User: How does an antibody hold a surface where greasy side chains and an exposed strand backbone lie among lysines and glutamates? That is the problem at this site on a YbaK/aminoacyl-tRNA synthetase-associated domain-containing protein from the Bacteroidota/Chlorobiota group.

Target: MPISEKLQKLLQEEKVKYEILPHPKAYTAQEVAHSLHTSGKQCAKAVIITVDGKYHMAVIPAHHKVNLQKIKDILKAIDIKLAKEDDLRTLFPDSELGAEPAMGNLYNMPVLIAWQLAEKEEIIFNAGSHTECIKMNYKDYEKITKPIVGDISDIPL

Starting antibody Fv: VH: EVQLVQSGAEVKKPGESLKISCKGSGYTSTNARIGWVRQMPGEGLEWLGIILPGNSFTKYSPSFQGQVTISVDKSINTAYLHWSSLKASDTAMYFCARLDLLIDAGGNYSYALDPWGQGTLVTVSS VL: EIQMTQSPSTLSASVGDRVTITCRASQSIDDDLAWYQQKPGKAPKLLIYKASNLHSGVPSRFSASGSGTEFTLTISGLQPDDFATYYCQQILPLLIAFGQGTKVEIK

Predicted starting complex, target first:
Amino acid sequence: MPISEKLQKLLQEEKVKYEILPHPKAYTAQEVAHSLHTSGKQCAKAVIITVDGKYHMAVIPAHHKVNLQKIKDILKAIDIKLAKEDDLRTLFPDSELGAEPAMGNLYNMPVLIAWQLAEKEEIIFNAGSHTECIKMNYKDYEKITKPIVGDISDIPL
Amino acid sequence: EVQLVQSGAEVKKPGESLKISCKGSGYTSTNARIGWVRQMPGEGLEWLGIILPGNSFTKYSPSFQGQVTISVDKSINTAYLHWSSLKASDTAMYFCARLDLLIDAGGNYSYALDPWGQGTLVTVSS
Amino acid sequence: EIQMTQSPSTLSASVGDRVTITCRASQSIDDDLAWYQQKPGKAPKLLIYKASNLHSGVPSRFSASGSGTEFTLTISGLQPDDFATYYCQQILPLLIAFGQGTKVEIK
Repeated sequence: MPISEKLQKLLQEEKVKYEILPHPKAYTAQEVAHSLHTSGKQCAKAVIITVDGKYHMAVIPAHHKVNLQKIKDILKAIDIKLAKEDDLRTLFPDSELGAEPAMGNLYNMPVLIAWQLAEKEEIIFNAGSHTECIKMNYKDYEKITKPIVGDISDIPL
Repeated sequence: EVQLVQSGAEVKKPGESLKISCKGSGYTSTNARIGWVRQMPGEGLEWLGIILPGNSFTKYSPSFQGQVTISVDKSINTAYLHWSSLKASDTAMYFCARLDLLIDAGGNYSYALDPWGQGTLVTVSS
Repeated sequence: EIQMTQSPSTLSASVGDRVTITCRASQSIDDDLAWYQQKPGKAPKLLIYKASNLHSGVPSRFSASGSGTEFTLTISGLQPDDFATYYCQQILPLLIAFGQGTKVEIK
């Protein structure tokens, strides 16, 4: 089953409004924002990490880099690492690498979200491919995913 | 030990400005979450809003949006509640509290307010 | 937007009694609920987090349960130190609301 169908089914069961945004193949937030005629600031990406041996999803602005030390401090964790590419293939067998949907609840992962995304009215994220995004109201996203909101990323130099 | 120490009681007149403080200690301030709670005389607890000191991200209760300003000076780990023009109806006890991330018995995350500051009594009268 | 309603508003009880306080949410909040105790002139203290988990240092005579829209706090064997006002609090990320409080008074 394509991930976008699974994602749509969840959103329909939760009775929330959302849009499927097809676009030309794009790998950066700037490319996606250009294709969708939006700013890149509401575009999110999912970064998978292990926190004391358990997978977690960090949802950050697509143009940011995850900051593991900030997450470690928030969660009071001992050991935190980025997930390896082989792990991602196992956890997301129906998603293109780097296009993992930013909904950790579909994968039984706790979600952390960057505060920059939490202040927006809407959130945009990949739906399993580099040619489709989901756009939804942030309040609905927050209700479904129940994320830990915090300072978890940096703008790269 | 984690502590929140608030500034002392204030007696003010309507129209005056006021900034009360909440100084944290015993934790790293960059990812702390500080909330403010009002309690009018003889009444219950009311949520005002929250600030993340590391980035000054704020979210206000809809009832208080535009009535007060929450801010932070992260260099001294201190959050503030600020009125530009006090009203008699602002008379209340004001608490700060850390919104802490706790883990339940099943390993799931939850939020709670702990610890609380000791409170700051603000009296606004002619 | 979520409203929390406590009952009763005031409860009279004797030392040794079993008392139960209820809290009802206007919408489902799953188990994202905390309970606090406040004595006059003092800051509230955390008792229960995530609907049923006893905070460190809280006596075992306190217990709590519930999910969805209905929650309870129970004190089994009321002690003199337990005469206070109790508040429930809904805690979804950055959306926080208190119940109006339940005052437990000595009979």

Expert: It has to cover the nonpolar patches while accommodating the charges and backbone groups around them. Every structure and binding effect here is a computer prediction, not a measurement.

H: and L: mark the antibody's heavy and light chains, each numbered sequentially, and target residues have no prefix. The baseline is the best design so far, on which each variant is built and against which it is judged.

User: What happens with H:N31→K + H:Y109→F?

Expert: This variant is predicted to bind far more weakly. In the baseline, H:N31 in CDR-H1 rests against I74, while H:Y109 in CDR-H3 hydrogen-bonds to H56 and nestles among H56, L75, P110 and I148. Phenylalanine lacks the hydroxyl for that bond, and lysine adds length and positive charge. Either could matter, but the variant cannot be placed reliably on the target, so its contacts offer no answer.

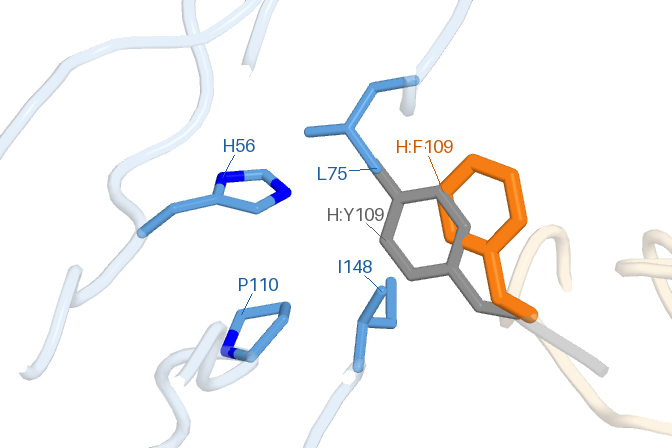
H:Y109→F with H56, L75, P110 and I148, showing the old side chain in gray, the new one in orange and target residues in blue. Each close-up shows one of several predicted models, with close polar atoms joined by dashes; the text counts only contacts that most of the models share.

User: And H:F57→V + H:D100→S?

Expert: The calculation strongly disfavors the pair. H:F57 in CDR-H2 lies across the helical residues W115, A118 and E119, and H:D100 in CDR-H3 forms a salt bridge with K76. Valine offers much less surface and serine has no charge. No dependable bound arrangement emerges, and the two effects cannot be separated here.

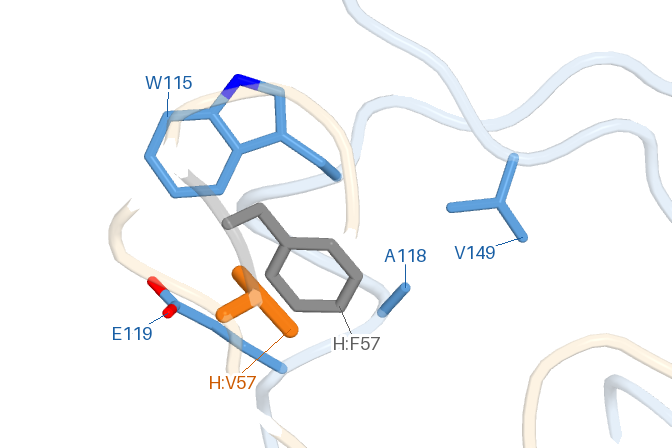
H:F57→V with W115, A118, E119 and V149.

User: What does H:N55→H do?

Expert: Predicted binding is essentially unchanged. The asparagine in CDR-H2 sits against W115, whereas histidine only grazes it. Elsewhere, H:R33 loses a hydrogen bond to the V149 backbone, while L:D30 and L:D32 fit more closely against K146. These shifts may offset each other. The baseline is still the starting design.

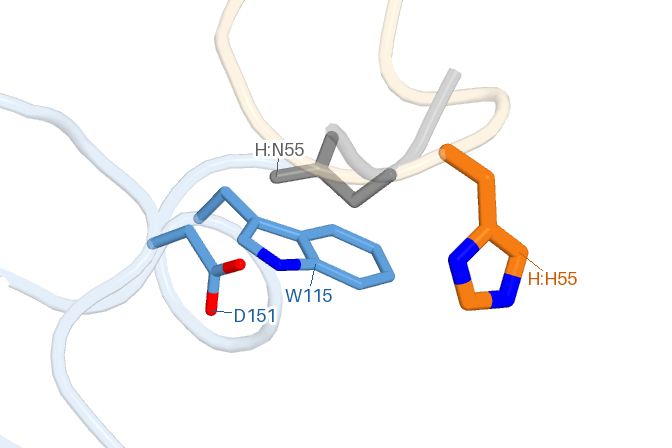
H:N55→H with W115 and D151.

User: What about H:F57→V alone?

Expert: It comes out far behind in the prediction, again with no trustworthy placement. This substitution is therefore damaging by itself, which leaves the value of the H:D100 salt bridge unknown. A short, branched side chain probably cannot span W115, A118 and E119 as the flat ring does.

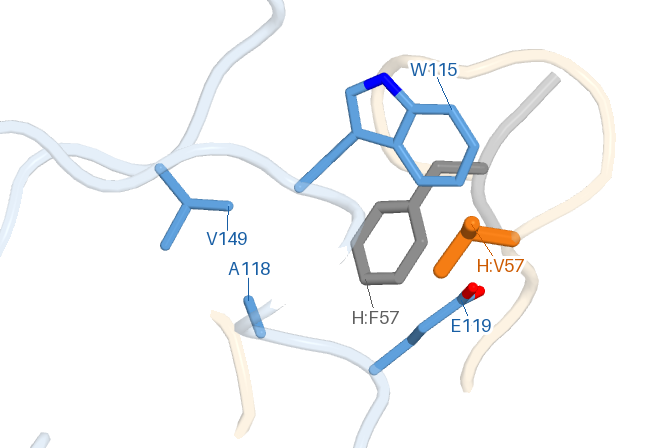
H:F57→V on its own, with W115, A118, E119 and V149.

User: How does H:L101→Q + H:Y111→V fare?

Expert: These CDR-H3 substitutions are predicted to weaken binding. Glutamine keeps the leucine's contact with I148, but brings a polar amide to a nonpolar partner. H:Y111 brushes P147, I148 and V149, and valine no longer reaches them consistently. L:P93 also slips from E142, K146 and P147 toward V149. Poorer coverage of the strand is a plausible cause, though neither substitution is isolated.

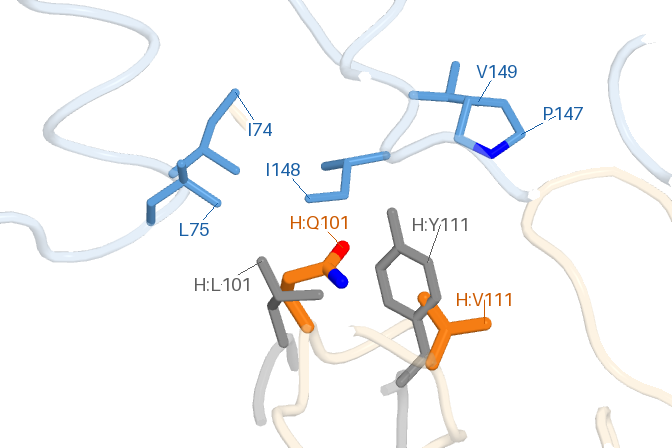
H:L101→Q + H:Y111→V with I74, L75, P147, I148 and V149.

User: What about H:G106→D?

Expert: The prediction is about level with the baseline. Neither glycine nor aspartate makes lasting contact with the target from this part of CDR-H3, so the added charge presumably stays in water. It is not carried forward.

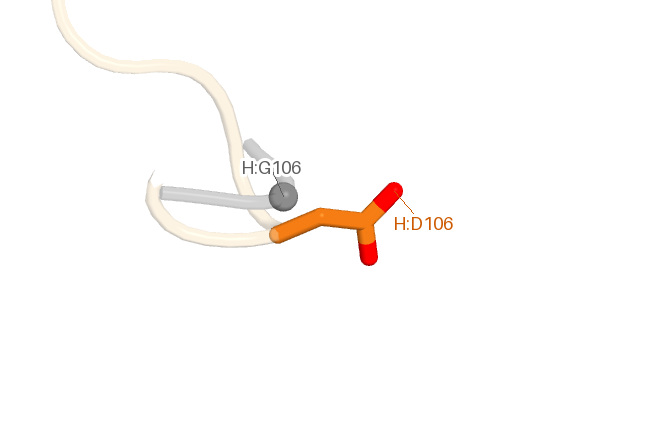
H:G106→D, with no target residue near enough to draw.

User: And H:N55→A?

Expert: This variant is predicted to bind more tightly and becomes the baseline. Alanine touches W115 just as asparagine does, so no new contact explains the gain. A methyl group may suit the tryptophan ring better than an amide that must shed water to approach it. That would also fit the lack of benefit from the larger, polar histidine.

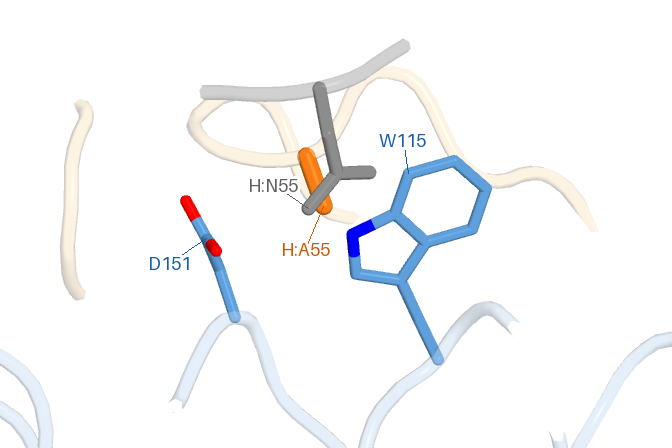
H:N55→A with W115 and D151.

User: What does L:D32→R + L:L94→D do?

Expert: It is predicted to weaken binding greatly. L:D32 in CDR-L1 forms a salt bridge with K146, and arginine puts a positive charge beside that lysine instead. In CDR-L3, L:L94 touches V149, whereas aspartate ends up against the negative E142. Both substitutions bring like charges together, which probably outweighs the new heavy-chain contacts with D151 and L75. Their individual costs are unknown.

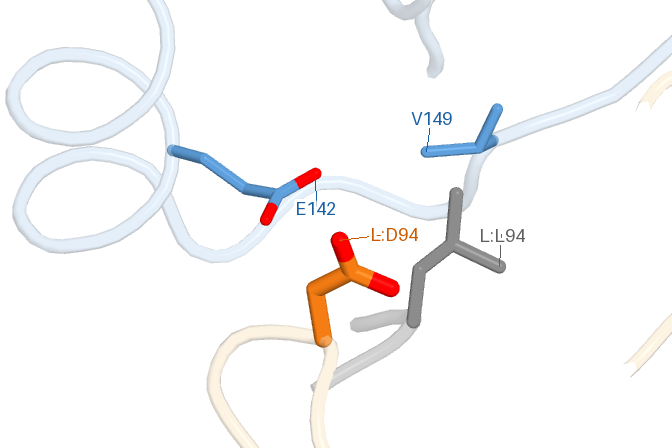
L:L94→D with E142 and V149.

User: How about H:S29→F + H:R33→W?

Expert: The calculation favors this CDR-H1 pair, and both substitutions join the baseline. Tryptophan preserves the arginine's hydrogen bond to the V149 backbone and also leans against that valine. Position H:29 stays off the target with either side chain. H:L52 gains contact with W115, while L:P93 leaves K146 and P147. A more nonpolar neighbor may suit V149, but an indirect effect of H:F29 on the loop is also possible.

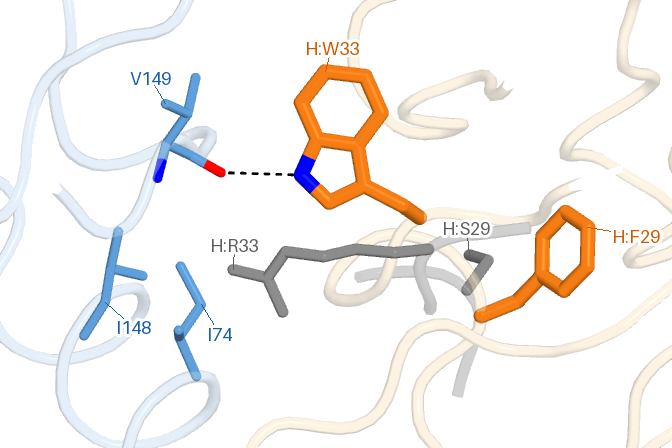
H:S29→F + H:R33→W with I74, I148 and V149.

User: What happens with H:A32→L?

Expert: Predicted binding hardly moves, so the alanine stays. Neither side chain engages the target from this CDR-H1 position. A hydrogen bond between the H:L101 backbone and K76 disappears, apparently at little cost.

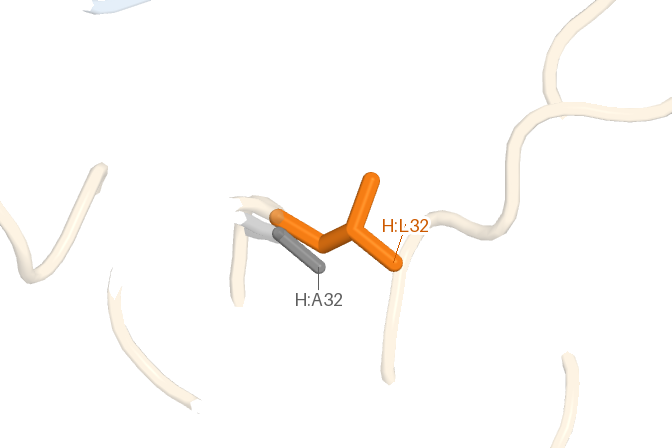
H:A32→L, with no target residue within drawing range.

User: And H:G107→Y + H:Y109→R?

Expert: The pair comes out about even and is not kept. In CDR-H3, H:G107 skims K54, and its replacement finds no regular partner. Arginine at H:109 gives up H56 and P110, but still lies along L75 and I148 and hydrogen-bonds to the L75 backbone. Its long aliphatic stem and polar tip may stand in for tyrosine's ring and hydroxyl. New CDR-L3 contacts with E142, V149 and A118 could also compensate.

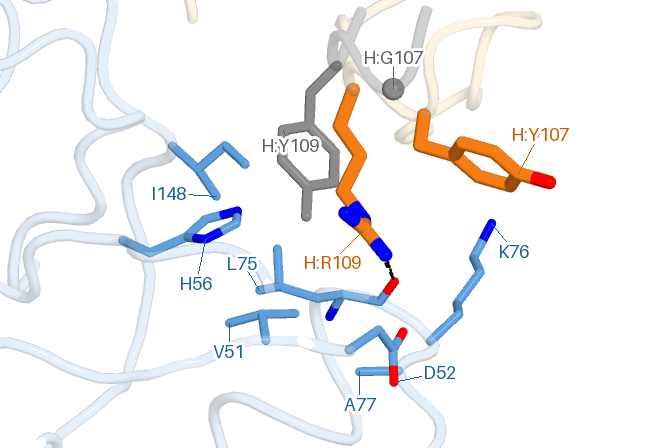
H:G107→Y + H:Y109→R with V51, D52, H56, L75, K76, A77 and I148.

User: What does H:F57→W give?

Expert: The calculation has no real preference, and phenylalanine remains. Tryptophan covers the same W115, A118 and E119. Taken with the valine result, this suggests that the helix needs a broad, flat partner, but that a second ring adds little.

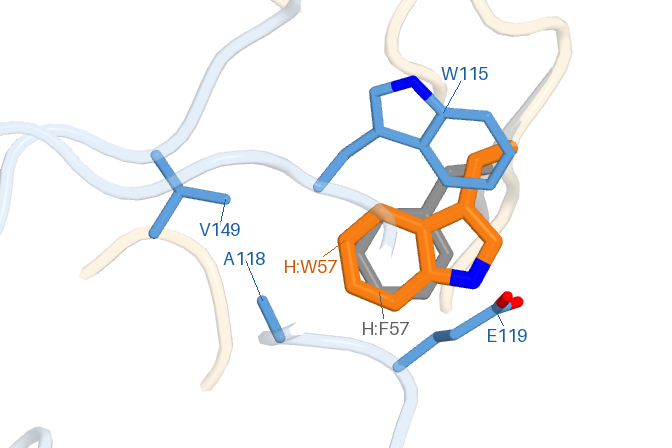
H:F57→W with W115, A118, E119 and V149.

User: What about L:L92→D + L:L94→H?

Expert: This CDR-L3 variant is predicted to bind about as well as the baseline, which stays in place. L:L92 touches K146, but aspartate forms no lasting interaction there despite its opposite charge. L:L94 lies against E142 in the current baseline, and histidine keeps that contact and adds a hydrogen bond. A loss and a gain may cancel. Unlike aspartate, histidine can donate a hydrogen bond to this glutamate without bringing a negative charge.

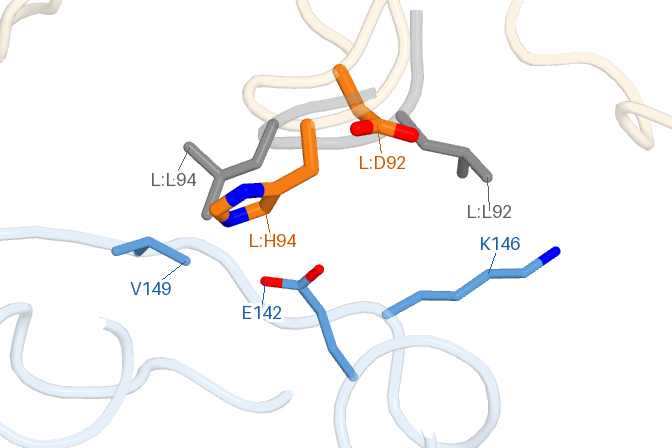
L:L92→D + L:L94→H with E142, K146 and V149.

User: How does H:L52→F + H:Y109→F do?

Expert: It falls far behind in the prediction. At H:52 in CDR-H2, phenylalanine keeps the leucine's contacts with W115 and G150 and extends to D151. However, H:F57 loses W115, perhaps crowded out, and the H:L101 backbone bond to K76 goes too. H:F109 retains L75 and I148 but loses P110 and H56, including the hydrogen bond.

Both variants containing H:F109 are heavily disfavored by the calculation, while the one with arginine holds level. That suggests a need for a hydrogen-bonding tip, although each includes another substitution.

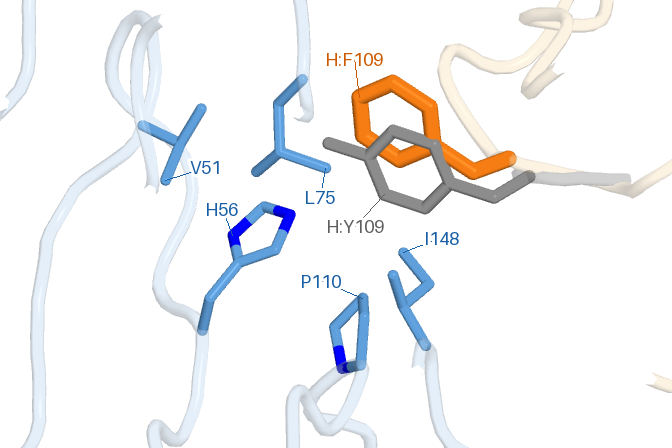
H:Y109→F with V51, H56, L75, P110 and I148.

User: And H:W33→L + H:I103→V?

Expert: This pair is predicted to strengthen binding and becomes the baseline. The substituted residues do not directly explain why: leucine gives up the tryptophan's hydrogen bond and packing at V149, and valine in CDR-H3 loses the isoleucine's faint contact with L75. The H:L101 backbone bond to K76 is also lost.

The new contacts appear in CDR-H2, where H:S56 meets W115, H:F57 reaches V149 and H:K59 hydrogen-bonds to the E119 backbone. Smaller side chains may let that loop settle closer, though neither substitution can be credited alone. The hydrogen bond from H:33 appears dispensable.

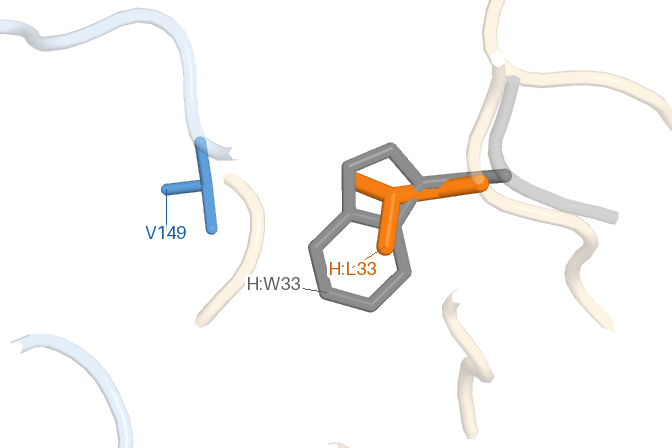
H:W33→L with V149.

User: What happens with H:F57→I + H:Y111→L?

Expert: Binding is predicted to be much weaker. Isoleucine keeps only E119, abandoning W115, A118 and V149, and the neighboring H:S56 and H:K59 contacts vanish. In the baseline, H:Y111 rests on I148 and hydrogen-bonds to the V149 backbone, but leucine maintains neither interaction. The result fits the need for a ring inferred at H:57, while the cost of losing H:Y111 cannot be separated out.

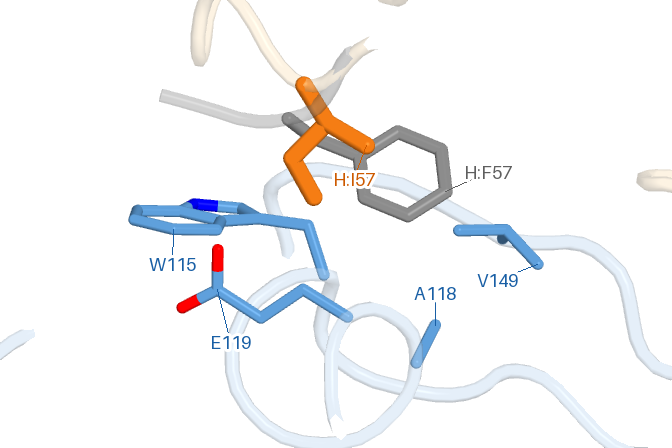
H:F57→I with W115, A118, E119 and V149.

User: Which design is best overall?

Expert: It is the one carrying H:S29→F + H:R33→L + H:N55→A + H:I103→V. It comes out far ahead of the start in the prediction, with a confidently modelled interface.

Final antibody Fv: VH: EVQLVQSGAEVKKPGESLKISCKGSGYTFTNALIGWVRQMPGEGLEWLGIILPGASFTKYSPSFQGQVTISVDKSINTAYLHWSSLKASDTAMYFCARLDLLVDAGGNYSYALDPWGQGTLVTVSS VL: EIQMTQSPSTLSASVGDRVTITCRASQSIDDDLAWYQQKPGKAPKLLIYKASNLHSGVPSRFSASGSGTEFTLTISGLQPDDFATYYCQQILPLLIAFGQGTKVEIK

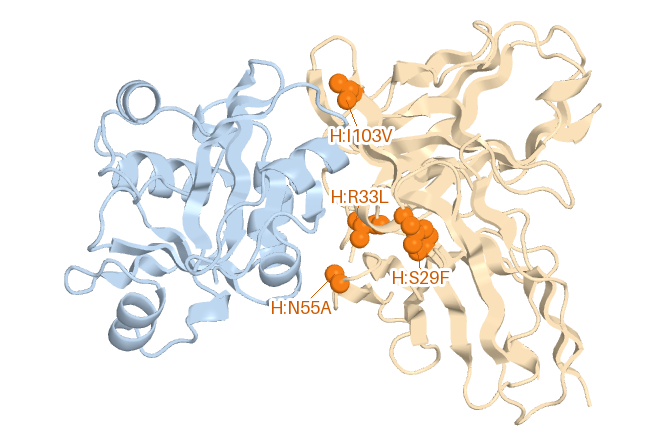
The whole final complex, with the target in pale blue, the antibody in pale orange and side chains that differ from the start as orange spheres.

User: So what does this target want from a binder?

Expert: The predictions favor an aromatic ring at H:57, phenylalanine or tryptophan, across W115, A118 and E119. Beside it, they favor a small nonpolar residue at H:55 against W115. These preferences rest on single substitutions and are the best supported.

The evidence elsewhere comes from paired changes. H:109 appears to need a side chain that both covers L75 and I148 and forms a hydrogen bond. The I148–G150 strand is well served by leucines at H:52 and H:101 and by tyrosine at H:111, which reaches the V149 backbone. H:33 need not touch the target at all. On the light chain, aspartates at L:30 and L:32 complement K146, and either leucine or histidine at L:94 fits beside E142.

The predictions argue against short, branched side chains at H:57 and, less directly, against removing the polar tip at H:109, shrinking H:111, or placing like charges beside K146 and E142. They show no reward for adding bulk or charge at H:32 or H:106, which make no contact with the target.